Substitutions in a minibinder for a CBS domain protein

The target was a CBS domain protein from Heliobacteriaceae, or possibly one domain of it, with this sequence: MIVRDKMVTPVITTGIFTPIRDALRMMTEKNIRRLPVIDDKERLVGIVAFHDIDKAMRSPGVIPLTPVEWVMTKNPVYVEATMPLADSVRMMRRYKVSCLPVVAGEKVVGILSVSDILQLCADLLEAGQ

The starting binder had 72 residues: SLTEEERDYELIFRVFRKVMEKGIEDLDELWKLFLKEMEKEDPELAKKIRKNLPAWKKYFILMVEFRRAKDQ

The site ran mainly from target Asp52 to Lys74, across helices and loops, and also took in Phe17 and Arg21. The binder met it with helices 1 and 4. All structures and effects were computed, and none was measured experimentally. Each mutant carried substitutions in the binder and was compared with the parent sequence, the best design up to that point.

The first mutant, Phe13→Tyr + Arg67→Lys, had weaker predicted binding. Binder Phe13 had rested against target Ile63, Leu65, Thr66, Pro67 and Trp70, while binder Arg67 touched the same tryptophan. The mutant could not be placed reliably, so neither the added hydroxyl nor the shorter basic side chain could be singled out.

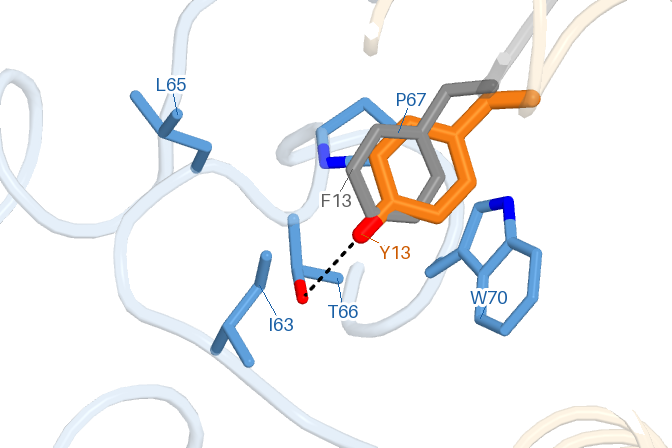
Phe13→Tyr beside target Ile63, Leu65, Thr66, Pro67 and Trp70, with the old side chain gray, the new one orange and target residues blue. The close-ups each come from a single predicted structure, whose polar contacts are dashed; the text counts only contacts that most of the models share.

Glu10→Arg + Tyr59→Phe strengthened predicted binding. On helix 1, the glutamate had lacked a stable partner, whereas arginine lay against target Phe17, an aromatic ring of the kind that often suits it. On helix 4, phenylalanine kept the tyrosine's contacts with target Gly61 and Ile63. Binder Met63 and Arg67 also gained hydrogen bonds. Either substitution may have helped, and both entered the parent sequence.

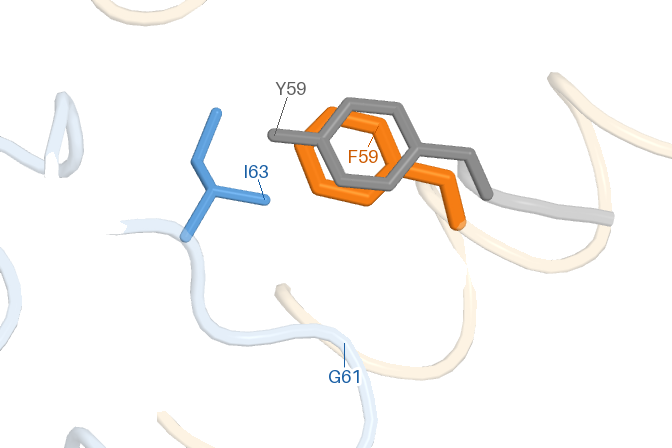
Tyr59→Phe beside target Gly61 and Ile63.

With Arg10→Asn + Asp71→Pro, predicted binding was much weaker. The arginine had touched target Phe17, and the aspartate had formed a salt bridge with target Lys74. No dependable model of the complex emerged, but asparagine has less reach, and proline both removes the charge and may distort the end of helix 4.

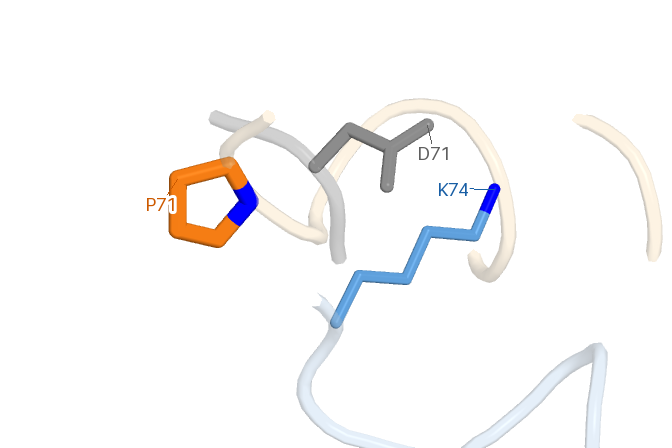
Asp71→Pro beside target Lys74.

Leu62→Asp left predicted binding essentially unchanged. On helix 4, leucine had touched target Pro60 and Gly61, and aspartate kept only the proline, while binder Met63 picked up the glycine. The position apparently did not need a hydrophobic side chain. The parent sequence stayed as it was.

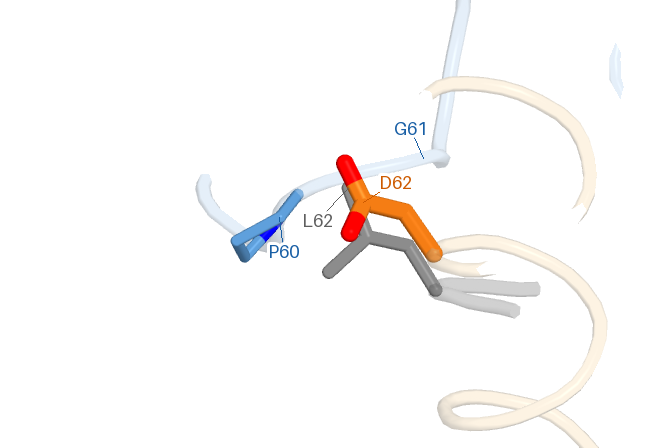
Leu62→Asp beside target Pro60 and Gly61.

Phe13→Tyr alone made predicted binding much weaker. The ring still lay against target Thr66, Pro67 and Trp70 and gained a hydrogen bond to the threonine, while binder Phe59 lost target Ile63. One possible explanation is that the new bond did not repay the cost of taking a hydroxyl out of water into a largely nonpolar patch.

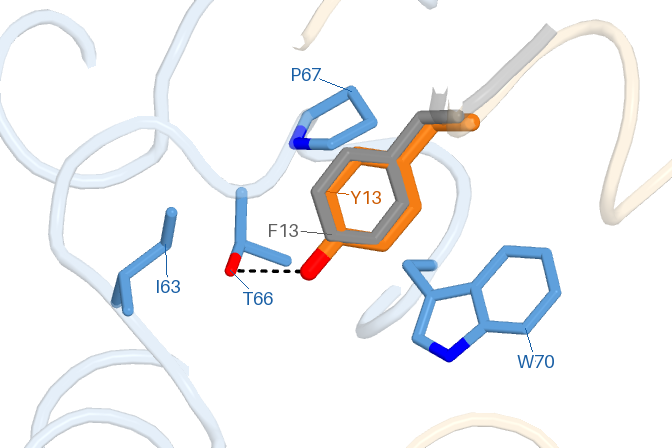
Phe13→Tyr among target Ile63, Thr66, Pro67 and Trp70.

Arg67→Ala also gave much weaker predicted binding. From helix 4, arginine had hydrogen-bonded to the backbone of target Glu69, Trp70 and Met72 and rested on the tryptophan. Alanine's methyl group cannot make such bonds, and the mutant's placement was uncertain. Those interactions probably outweighed any repulsion between the arginine and nearby target Lys74.

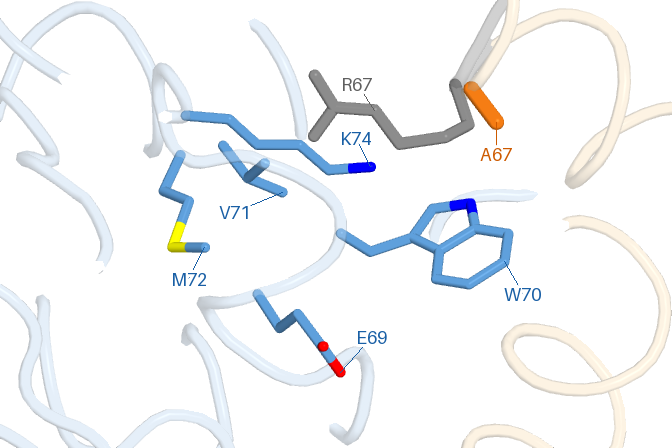
Arg67→Ala, laid onto the parent's pose, beside target Glu69, Trp70, Val71, Met72 and Lys74.

For Phe66→Trp + Asp71→Tyr, the prediction was much weaker binding. Binder Phe66 had nestled among target Ala56, Ser59, Val62, Trp70 and Val71, and binder Asp71 had paired with target Lys74. The larger indole may not have fitted, and tyrosine could not keep the salt bridge, but the model was too uncertain to show the new contacts.

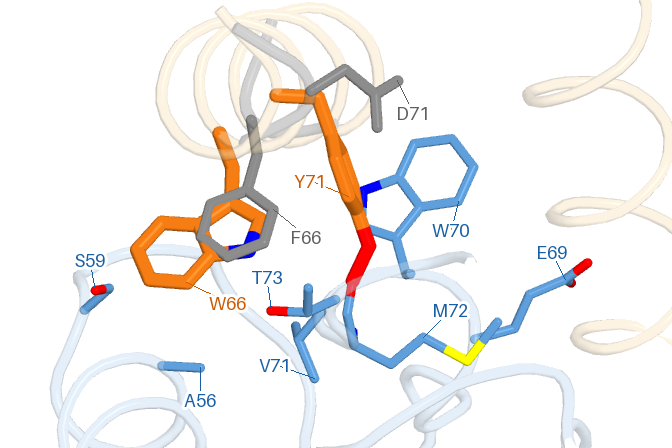
Phe66→Trp + Asp71→Tyr near target Ala56, Ser59 and Glu69 through Thr73.

Phe59→Pro + Arg67→Gln greatly weakened predicted binding. Where phenylalanine had covered target Gly61 and Ile63, proline only grazed the glycine, and it may also have disturbed helix 4. Glutamine stayed against target Trp70 but made none of the arginine's hydrogen bonds to the target backbone. Either loss could have contributed.

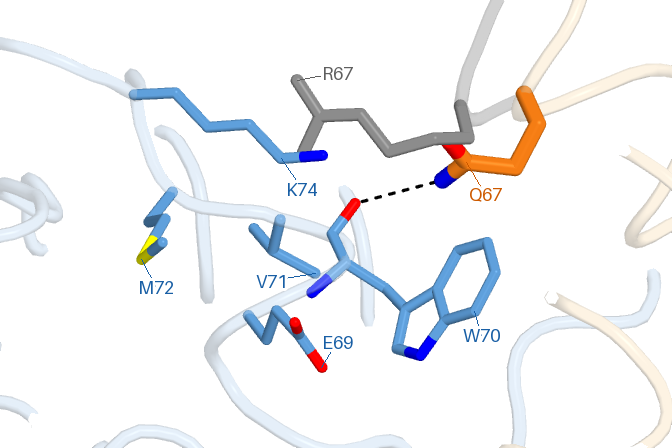
Arg67→Gln beside target Glu69, Trp70, Val71, Met72 and Lys74.

Arg14→Ile gave stronger predicted binding. In the parent sequence this helix 1 arginine had no persistent target contact, whereas isoleucine settled against target Phe17, which binder Arg10 no longer touched. Binder Phe13 also regained target Ile63 and Leu65. A compact hydrophobic side chain probably covered the target's ring better from this position, and the substitution was carried forward.

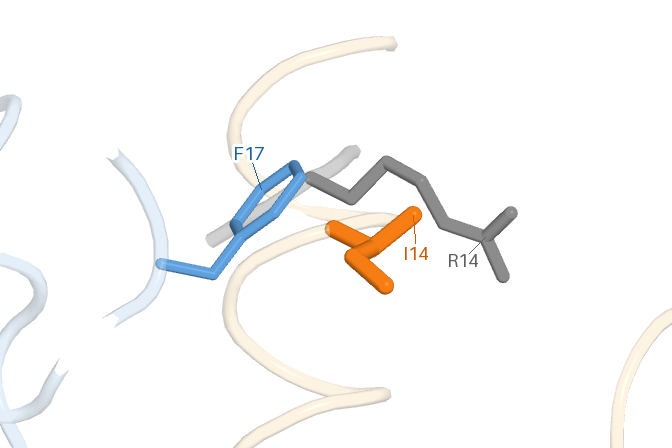
Arg14→Ile beside target Phe17.

With Phe16→Ala + Leu62→Asp, predicted binding was stronger again, and both joined the parent sequence. Alanine still touched target Trp70, and aspartate still touched target Pro60. Binder Met20 now reached that tryptophan, and binder Arg10 and Phe59 gained target Phe17 and Gly61, respectively. Since Leu62→Asp had been neutral in an earlier parent, the alanine was the likelier contributor, perhaps by easing crowding, although it was never tested alone.

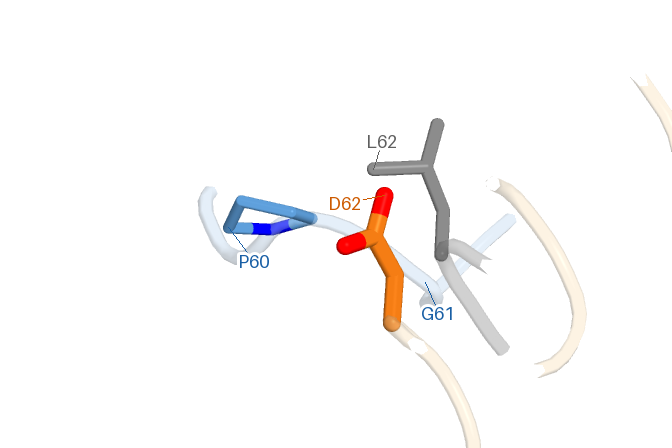
Leu62→Asp next to target Pro60 and Gly61.

Asp62→Phe + Arg67→Tyr was predicted to bind much more weakly. Phenylalanine met target Gly61 instead of Pro60. Tyrosine touched target Trp70 and hydrogen-bonded to target Lys74, but the arginine's bonds to the target backbone were gone, and binder Phe66 lost the tryptophan. The added aromatic surface apparently could not make up for these losses.

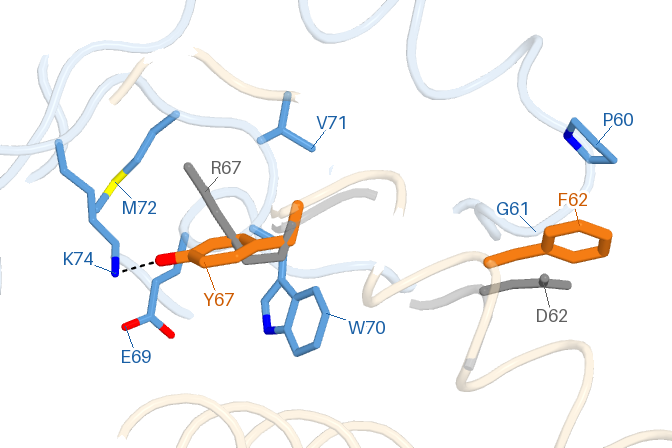
Asp62→Phe + Arg67→Tyr near target Pro60, Gly61, Glu69, Trp70, Met72 and Lys74.

Met63→Arg made predicted binding much weaker. On helix 4, methionine had lain against target Gly61 and Trp70. Arginine kept the tryptophan, touched target Val62 and hydrogen-bonded to target Ser59 and the Pro60 backbone. Binder Phe59, Asp62 and Phe66, however, all lost contacts with that loop, suggesting that the longer, charged side chain disrupted its neighbours' fit.

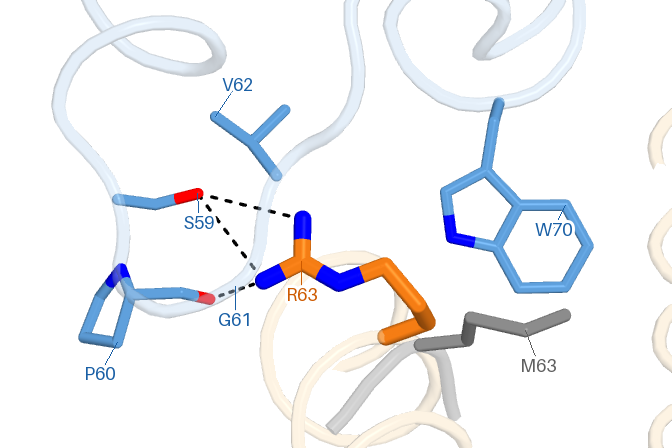
Met63→Arg among target Ser59, Pro60, Gly61, Val62 and Trp70.

After Val64→Gln, predicted binding was much weaker too. Valine had only brushed target Trp70, and glutamine found no lasting partner, so direct contacts did not explain the result. Binder Phe59, Asp62 and Met63 lost contacts at target Pro60 or Gly61, while binder Trp56 and Phe60 gained others, which may indicate that helix 4 had shifted.

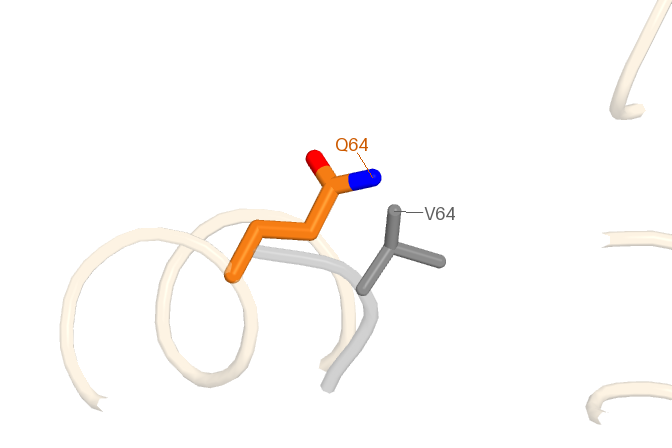
Val64→Gln, with the parent binder laid onto the mutant's pose and no target residue near enough to draw.

Arg10→Leu + Phe66→Glu led to much weaker predicted binding. Leucine kept the contact with target Phe17 and added Pro67. Glutamate hydrogen-bonded to target Ser59 and touched Val62, but lacked the phenylalanine's contacts with target Ala56, Trp70 and Val71. Putting a charge in this mostly hydrophobic patch seemed the likelier cause, though the two substitutions were not separated.

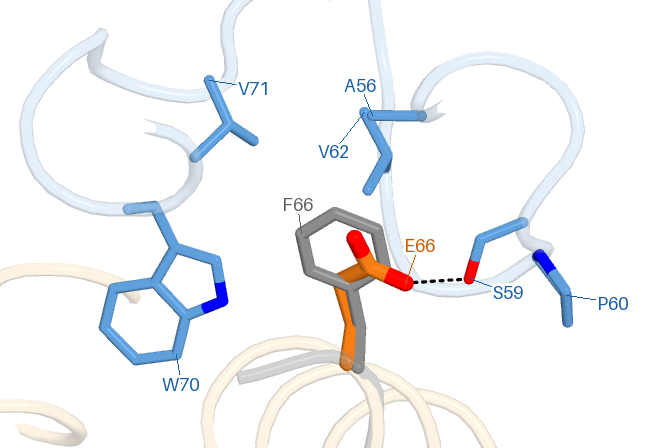
Phe66→Glu among target Ala56, Ser59, Pro60, Val62, Trp70 and Val71.

Phe13→Trp + Ala16→Asp sharply weakened predicted binding. The new indole kept the phenylalanine's partners and reached target Ile63 and Leu65, while aspartate, like alanine, touched target Trp70. Over on helix 4, binder Met63 and Arg67 lost hydrogen bonds. Extra bulk, a carboxylate against the target's tryptophan, or both may have unsettled the interface.

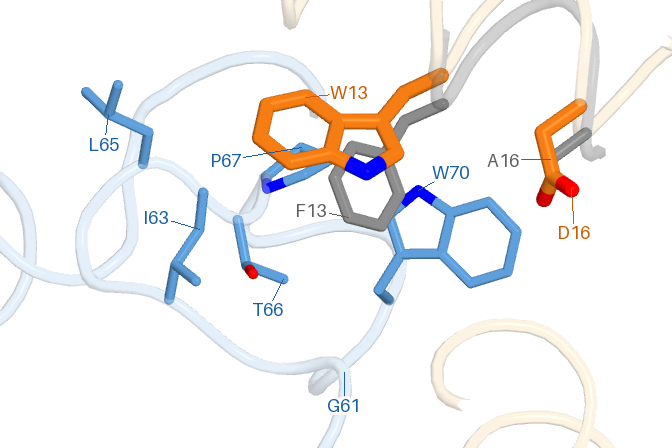
Phe13→Trp + Ala16→Asp near target Gly61, Ile63, Leu65, Thr66, Pro67 and Trp70.

Glu6→Ala + Phe59→Met gave weaker predicted binding. On helix 1, alanine gave up the glutamate's salt bridge with target Arg21 and scarcely reached target Leu65, which the glutamate had lain against. Methionine retained target Ile63 but not Gly61. The lost charge pair and the lost flat ring were both plausible causes.

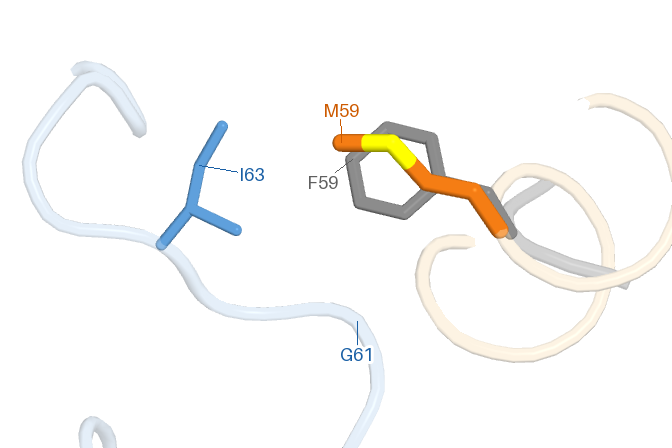
Phe59→Met beside target Gly61 and Ile63.

With Ala16→Tyr + Arg67→Leu, predicted binding was weaker. Both new side chains still touched target Trp70, but binder Met20 and Phe66 no longer did, and leucine could not reproduce the arginine's hydrogen bonds to the target backbone. Renewed bulk at binder position 16 may have added to that loss. The contacts did not explain why the decline was milder than for Arg67→Ala.

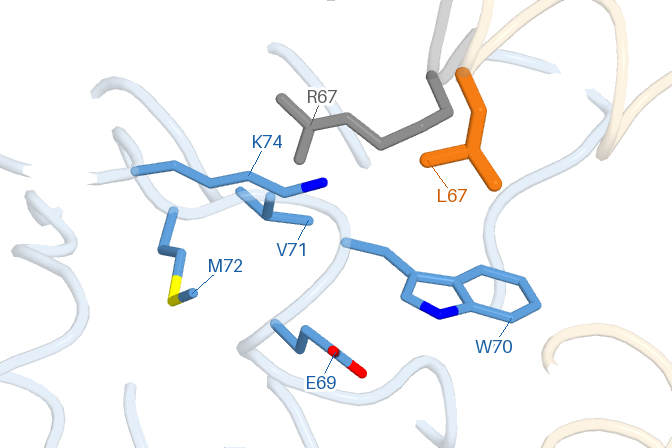
Arg67→Leu beside target Glu69, Trp70, Val71, Met72 and Lys74.

The best design overall carried Glu10→Arg + Arg14→Ile + Phe16→Ala + Tyr59→Phe + Leu62→Asp. Its interface was modelled with confidence, and its predicted binding was much stronger than that of the starting binder. Its sequence was: SLTEEERDYRLIFIVARKVMEKGIEDLDELWKLFLKEMEKEDPELAKKIRKNLPAWKKFFIDMVEFRRAKDQ

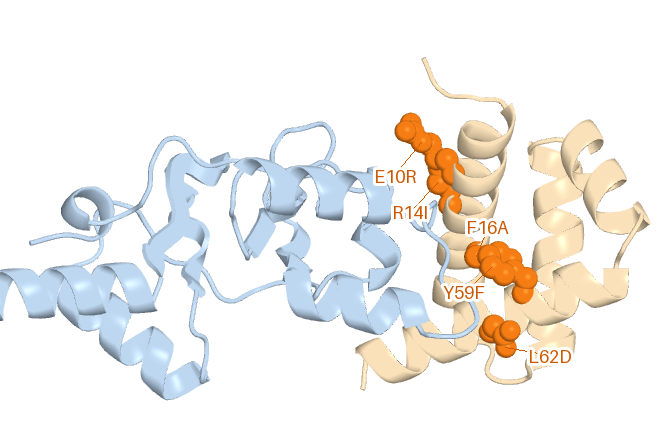
The whole final complex, with the target pale blue, the binder pale orange and side chains that differ from the start as orange spheres.

The predictions favored a binder that surrounded target Trp70, using Phe13, Ala16 and Met20 from helix 1 and Met63, Phe66 and Arg67 from helix 4. Single substitutions gave the clearest support for phenylalanine at binder position 13, a flexible nonpolar methionine at 63, an arginine able to bond to the target backbone at 67, and a hydrophobic isoleucine at 14 to cover target Phe17. Binder Val64 was also worth keeping despite its marginal contact.

Paired substitutions suggested, less firmly, a small uncharged residue at binder position 16, phenylalanines at 59 and 66, arginine at 10, and acidic residues at 6 and 71 to pair with target Arg21 and Lys74. Binder position 62 accepted either leucine or aspartate. The predictions generally disfavored added charge, polarity or bulk in the hydrophobic cluster around target Trp70, as well as mutants with proline in helix 4 or without binder Arg67. A new hydrogen bond was no assurance of stronger predicted binding when existing packing was lost with it.